Scientist: The target is a bacterial thioredoxin: MPASDTPLDVNATDFDDIIQQASVPVLVDFWASWCGPCQAAAPEVAKLAKSNAGKALVLKVNTEQQQALAARYGVRSIPFFAVFKNGQIHWQQAGLMSAAQLNQALHS

The starting binder is a nanobody: QLQLVESGGGLVQAGGSLRLSCTASGSTYDAGWFRQGPGKEREFVAYIYEDGSRTYYADSVKGRFTISRDNAKNTLYLQMNSLKSEDTAVYYCAAGTPQNYFPDVWGKGTRVTVSS

A model of the two together, with the target as the first chain:
């Protein structure tokens, strides 16, 4: 996968392809437009993507548009973050988090 | 089908207080309050997790407004203190549900008018 310095907005098909094929950790931000703390998280998620270009991927999944994908992972509270390594969930947590906290999860 | 009904709006003088309620027809997950002032876009006001463990506020209302919930009554509250004319708006609640994790479910709104 080519490196990206910004978060990638993905649908379920692209999500599945990226998770299965990524050779680097993938952080996923499950969010929704009506979710105020998700909007507060957006600049932190952008910082994370920029600082990890070439080392990790950062995806955004809009839960209003991807309800089945959110349900697959049991997402009930947002923002919800998950770290995938080798196609499998390595870490997950709901709640507003800083770029530093997310970076620690990415490399845990 | 989830229904959300806001109540508690009205006319209040600047510096006053008002408590809004939002009663849901069933269980909800995360929930929040939003508002739309005259000639403005709808904006975020407050957000609360399903279990009440975390709350978030817009900067413009921090320290003045408090969101809370009573899950036994399927009811969300917004306590608004130290009201300003800038708080004049229609207030809406929104929530996620067990049937549809992140639905576009909104109430009809309740009008709050703050007079100087």
């Amino acid at each position: 996968m080519p490196a990206s310095d910004t978060p990638l907005d993905v649908n379920a098909t692209d999500f599945d392809d990226i998770i299965q094929q990524a050779s680097v950790p993938v952080l996923v931000d499950f969010w929704a437009s009506w979710c105020g703390p998700c909007q507060a998280a957006a600049p932190e998620v952008a910082k994370l993507a920029k600082s990890n270009a070439g080392k990790a991927l950062v995806l955004k999944v809009n839960t209003e548009q991807q309800q089945a994908l959110a349900a697959r992972y049991g997402v009930r509270s947002i923002p919800f973050f998950a770290v995938f390594k080798n196609g499998q969930i390595h870490w997950q947590q709901a709640g507003l988090m800083s770029a530093a906290q997310l970076n620690q999860a990415l490399h845990s | 089908q989830l229904q959300l009904v806001e109540s508690g709006g009205g006319l209040v003088q600047a510096g006053g207080s008002l408590r809004l309620s939002c009663t849901a027809s069933g269980s909800t997950y995360d929930a929040g309050w939003f508002r739309q002032g005259p000639g403005k876009e709808r904006e975020f006001v407050a957000y609360i997790y399903e279990d009440g463990s975390r709350t978030y506020y817009a900067d413009s209302v921090k320290g003045r407004f408090t969101i809370s919930r009573d899950n036994a009554k399927n009811t969300l509250y917004l306590q608004m203190n130290s009201l300003k004319s800038e708080d004049t708006a229609v207030y809406y609640c929104a929530a996620g549900t067990p049937q549809n994790y992140f639905p576009d479910v909104w109430g009809k709104g309740t009008r709050v008018t703050v007079s100087s």

Where do they meet?

Colleague: Everything here, structures and outcomes alike, is predicted by computation rather than measured. Numbering runs sequentially along each chain, without an antibody scheme. The site includes the target's W34, C35, G36 and P37, a patch from T63 to A71, and loops around S77 and L96. Binder F34 and W106 rest against target W34, binder F44 and Y56 lie on target P37, and binder Y101 and F102 reach target R76.

Scientist: What does Y47→W do in the binder's framework?

Colleague: It is predicted to be damaging. The tyrosine lies against target W34, C35 and P37 and hydrogen-bonds to the backbone of I78. With tryptophan, the complex cannot be placed reliably, so there are no new contacts to explain the result. The starting design stays.

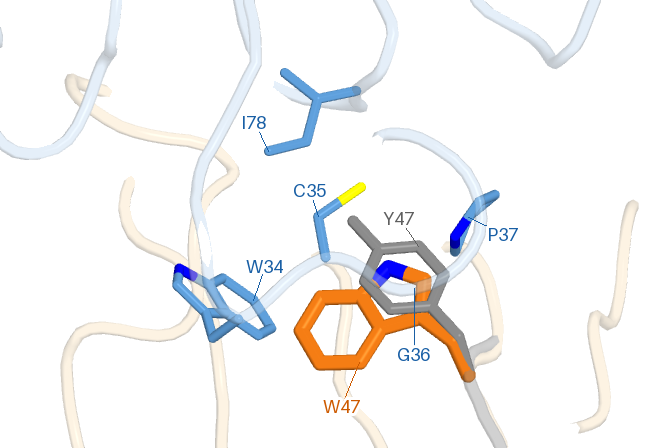
Y47→W laid onto the earlier design's pose, with the old side chain gray, the new one orange, and target W34, C35, G36, P37 and I78 blue. Each close-up shows one of several predicted models, with close polar atoms joined by dashes; a bond that most other predictions lack is treated as absent in the text.

Scientist: And D104→P, in the binder's CDR3 loop?

Colleague: That swap is predicted to be advantageous, and it is kept. Aspartate has no consistent partner on the target, whereas proline rests on target W34. Its nonpolar ring probably suits the indole better than a charge does. Elsewhere, hydrogen bonds rearrange, and binder Y56 gains contact with target G36 and A40.

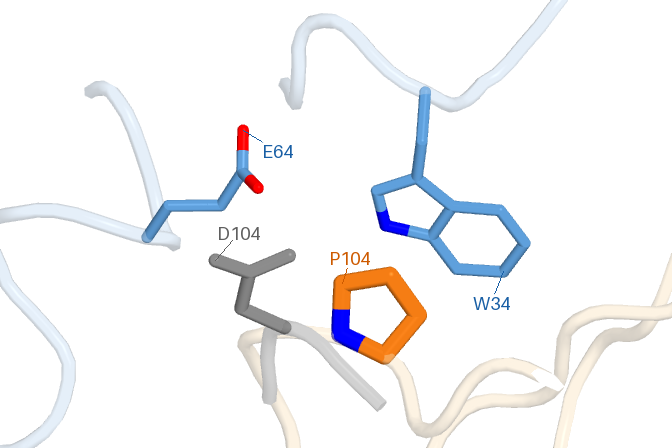
D104→P beside target W34 and E64.

Scientist: How about D30→Y, in the binder's CDR1?

Colleague: It is predicted to be severely damaging, so aspartate stays. D30 hydrogen-bonds to target S77 and the backbone of I78. The tyrosine variant has no trustworthy bound arrangement, though a bulky ring would plausibly struggle to reproduce those close polar contacts.

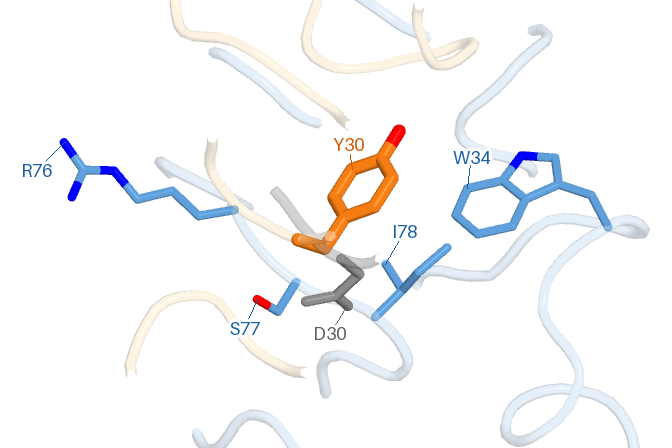
D30→Y with target W34, R76, S77 and I78.

Scientist: What about D30→N?

Colleague: This is predicted to be damaging too, and is dropped. Asparagine is similar in size, yet it loses both hydrogen bonds and only grazes target W34. Binder Y101 picks up target T63, Q67 and A70 without making up the difference. The position seems to need the carboxylate's charge or its pair of acceptor oxygens.

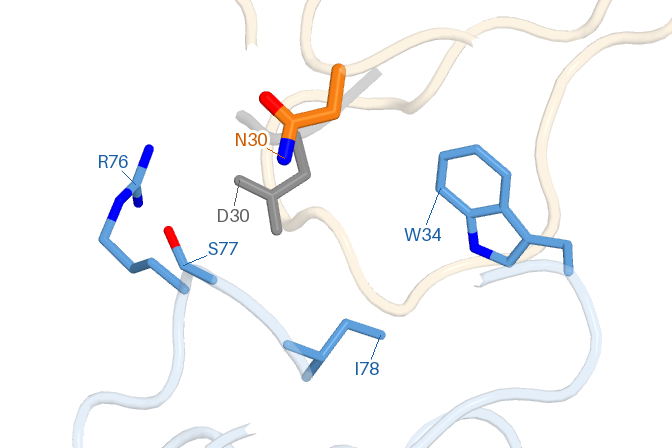
D30→N with target W34, R76, S77 and I78.

Scientist: How does G96→A fare, early in the binder's CDR3?

Colleague: Predicted to be advantageous, it joins P104 in the best design so far. Glycine hardly reaches target W34, while alanine's methyl group settles against it, probably filling a small gap. Binder Y101 also gains contact with target V75 and a hydrogen bond to its backbone.

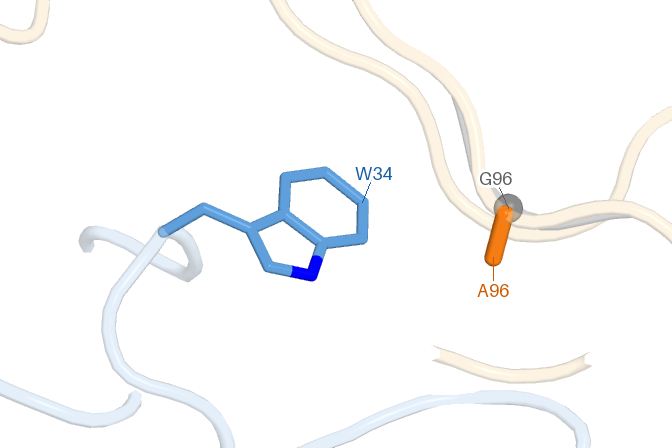
G96→A beside target W34.

Scientist: What happens with D30→S in the binder?

Colleague: Serine is predicted to be highly damaging, and D30 remains. The hydrogen bonds to target S77 and I78 give way to glancing contact with W34, R76 and S77. Binder Y47 gains a hydrogen bond to the target's I78 backbone, but binder Y56 leaves target G36 and A40. Being small and polar is apparently insufficient here.

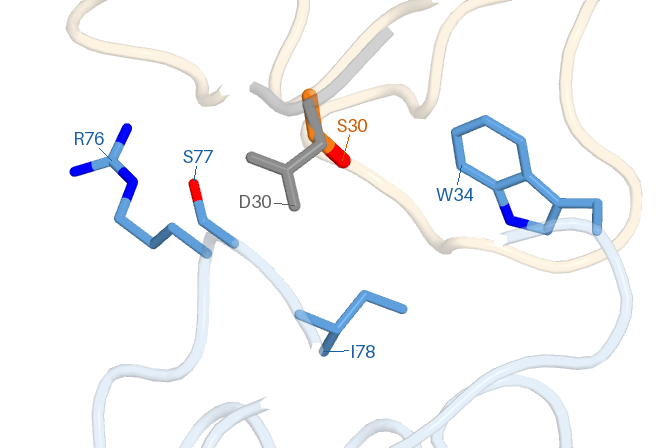
D30→S with target W34, R76, S77 and I78.

Scientist: And P103→I, in the binder's CDR3?

Colleague: This variant is predicted to be advantageous and becomes the best design so far. Both side chains lie against target E64 and Q67. Nearby, binder N100 gains a hydrogen bond to target Q67, while other bonds come and go, with binder D30 losing its bond to target I78. Removing proline may let the loop settle differently, but the contacts single out no cause.

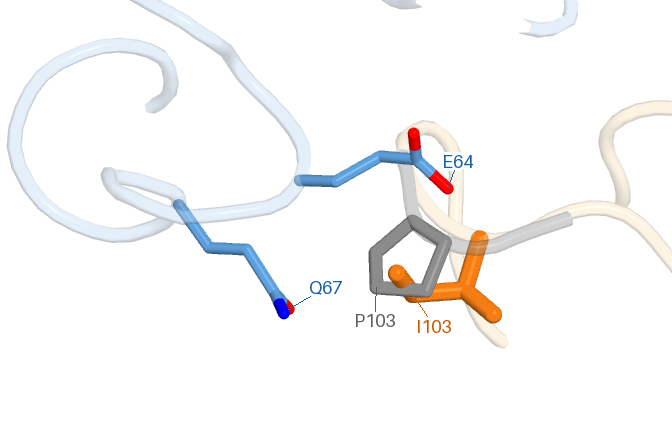
P103→I beside target E64 and Q67.

Scientist: What does Y47→W do on this version of the binder?

Colleague: Here it is predicted to be advantageous, and it is carried forward. Tryptophan meets target W34, C35 and P37, as tyrosine does. Binder F44 gains contact with target P37, and binder A94 with target W34. Unlike in the starting design, the tyrosine being replaced has no hydrogen bond to target I78, so the broader ring may now come at less cost. A swap's outcome can depend on the rest of the binder.

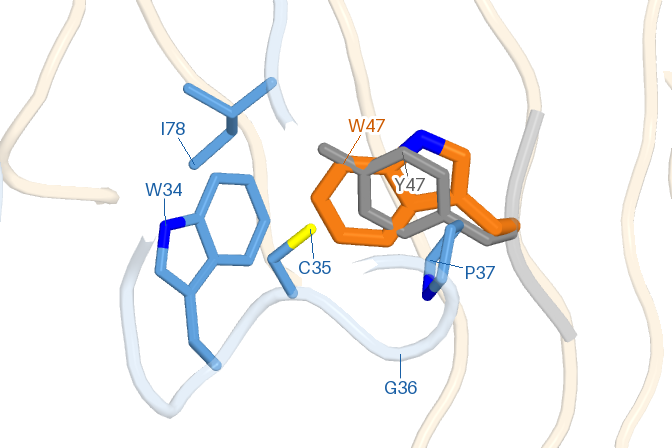
Y47→W with target W34, C35, G36, P37 and I78.

Scientist: How about F102→D, in the binder's CDR3?

Colleague: The prediction is that it is damaging, so phenylalanine stays. Its ring spans target T63, Q67, A70, A71 and V75, whereas aspartate reaches only T63 and Q67. A short, charged side chain is probably a poor cover for the nonpolar alanines and valine.

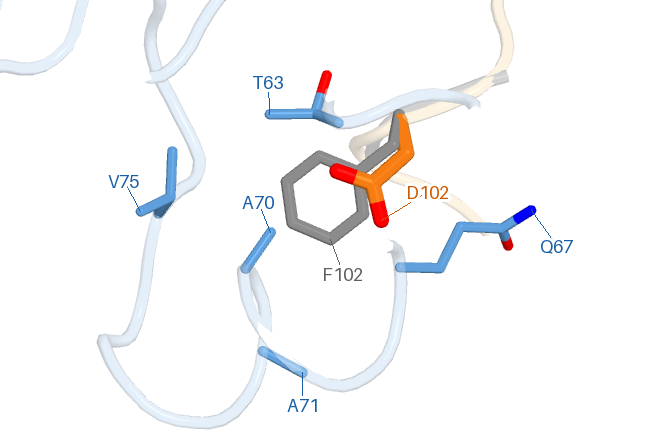
F102→D with target T63, Q67, A70, A71 and V75.

Scientist: And I103→R, next along the binder?

Colleague: Arginine is predicted to be damaging and is not adopted. It keeps isoleucine's contacts with target E64 and Q67 and adds a hydrogen bond to the E64 backbone. However, binder Y101 loses target R76, and binder F102 loses target Q67. Disturbing those neighbours may outweigh the hydrogen bonds gained here and elsewhere.

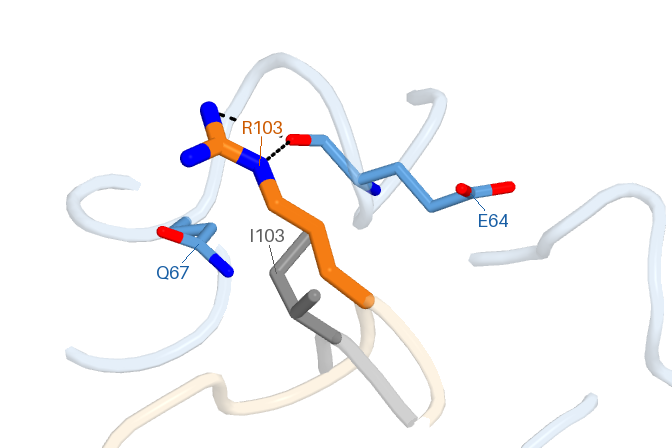
I103→R beside target E64 and Q67.

Scientist: What comes of W47→Q in the binder's framework?

Colleague: That is predicted to be damaging, leaving tryptophan in place. Glutamine still touches target P37 and hydrogen-bonds to the backbone of G36, but gives up W34 and C35. Binder Y56 and A94 lose contacts too. This surface appears to favor a broad aromatic face over an extra polar bond.

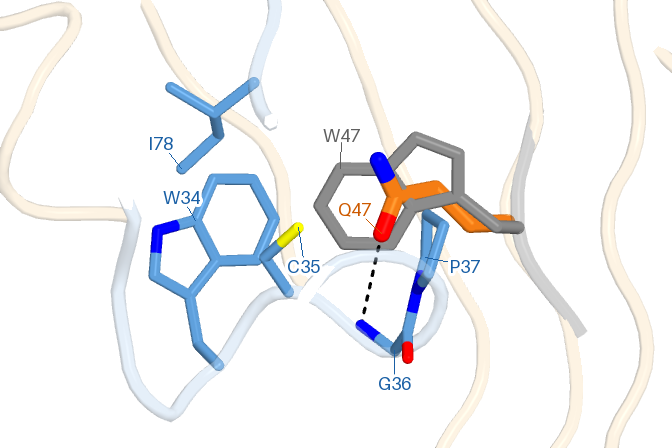
W47→Q with target W34, C35, G36, P37 and I78.

Scientist: How does the binder respond to P104→W?

Colleague: The swap is predicted to be very damaging, and proline is retained. Either residue contacts target W34, but with tryptophan, binder A94 and A96 both lose that partner, and binder F102 loses target A71. The large ring may prop the surrounding surfaces apart.

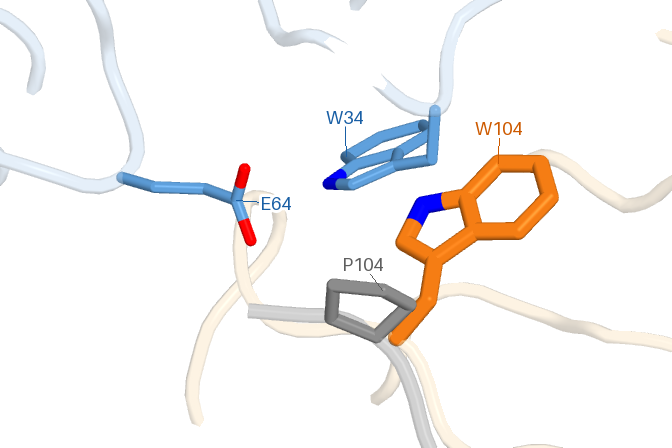
P104→W beside target W34 and E64.

Scientist: What about A94→E, at the base of the binder's CDR3?

Colleague: Glutamate is predicted to be severely damaging, so alanine stays. Alanine sits against target W34, which glutamate only brushes, and binder F44 loses target P37. A longer, charged side chain probably fits poorly in this nonpolar space.

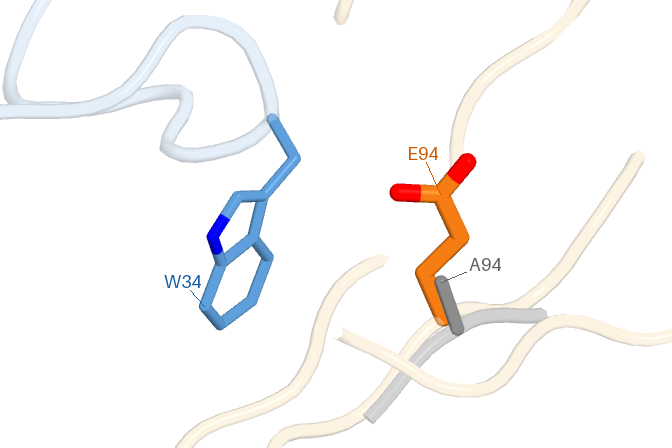
A94→E beside target W34.

Scientist: And I103→V in the binder?

Colleague: It is predicted to be tolerated, with essentially no change, so the best design so far keeps isoleucine. Valine only skims target E64 and Q67, where isoleucine makes fuller contact. That suggests the extra reach contributes little.

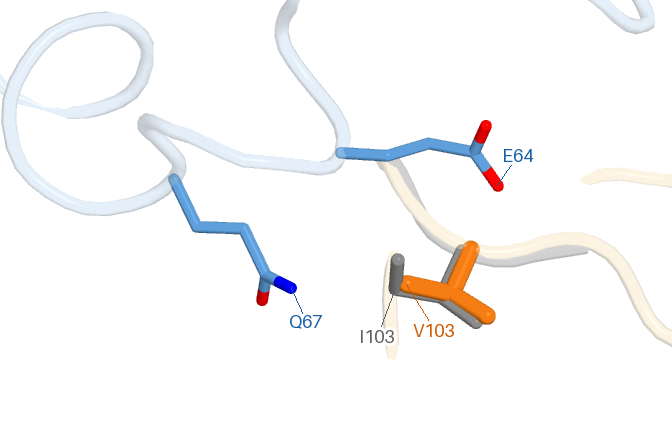
I103→V beside target E64 and Q67.

Scientist: How does the binder fare with F102→I?

Colleague: This swap is predicted to be damaging and is set aside. Isoleucine keeps target T63 and Q67 and adds E64, but misses A70, A71 and V75. Binder N100 also loses its hydrogen bond to target Q67. Since aspartate misses the same patch, the ring's reach seems to matter beyond simple hydrophobicity.

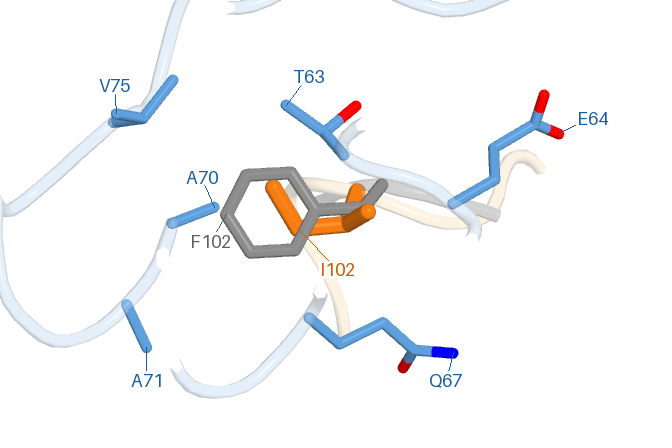
F102→I with target T63, E64, Q67, A70, A71 and V75.

Scientist: What does A94→M do in the binder?

Colleague: It is predicted to be highly damaging, and alanine remains. Methionine contacts target W34 as alanine does, and the backbone of binder F102 gains a hydrogen bond to it. Yet binder F34 and A96 both lose that tryptophan, and binder F44 loses target P37. With glutamate and uncharged methionine both faring so poorly, size is the likely shared problem.

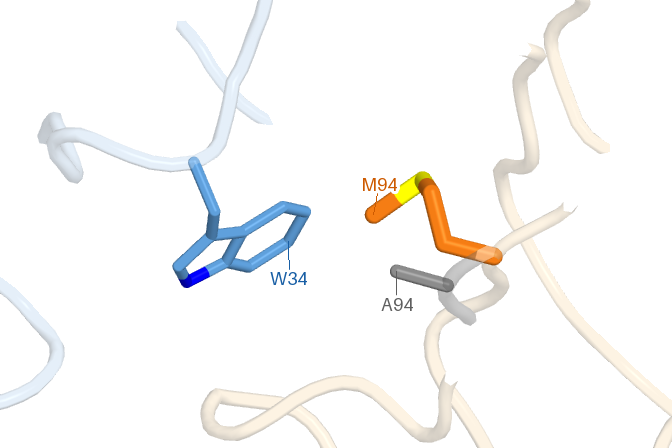
A94→M beside target W34.

Scientist: Which design comes out best overall?

Colleague: The one carrying Y47→W, G96→A, P103→I and D104→P. It is predicted to be far better than the start, and its interface is modelled with confidence.

Its sequence is: QLQLVESGGGLVQAGGSLRLSCTASGSTYDAGWFRQGPGKEREFVAWIYEDGSRTYYADSVKGRFTISRDNAKNTLYLQMNSLKSEDTAVYYCAAATPQNYFIPVWGKGTRVTVSS

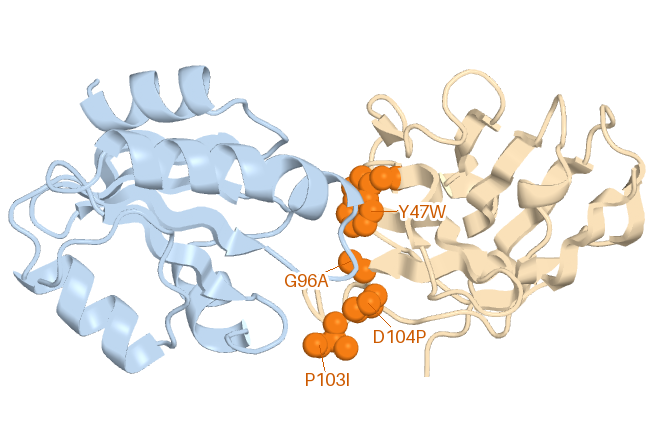
The whole final complex, with the target pale blue, the binder pale orange, and side chains that differ from the start as orange spheres.

Scientist: So what does this target want from a binder?

Colleague: The predictions favor a close, nonpolar fit around target W34, supplied by binder F34, W47, A94, A96 and P104. Alanine suits binder positions 94 and 96, and proline suits 104. Position 47 favors an aromatic ring, with tryptophan preferred in the design carrying the other retained swaps and tyrosine in the starting one. Binder F44 and Y56 cover target G36 and P37, though no swap tests them directly.

Away from that cluster, the predictions favor aspartate at binder position 30, hydrogen-bonded to target S77, and phenylalanine at binder position 102, reaching target A70, A71 and V75. Either isoleucine or valine serves at binder position 103.

In the binder, they argue against replacing D30, even with asparagine, adding bulk at 94 or 104, removing the rings at 47 or 102, and placing arginine at 103. An extra hydrogen bond is not expected to help when it costs the surrounding fit.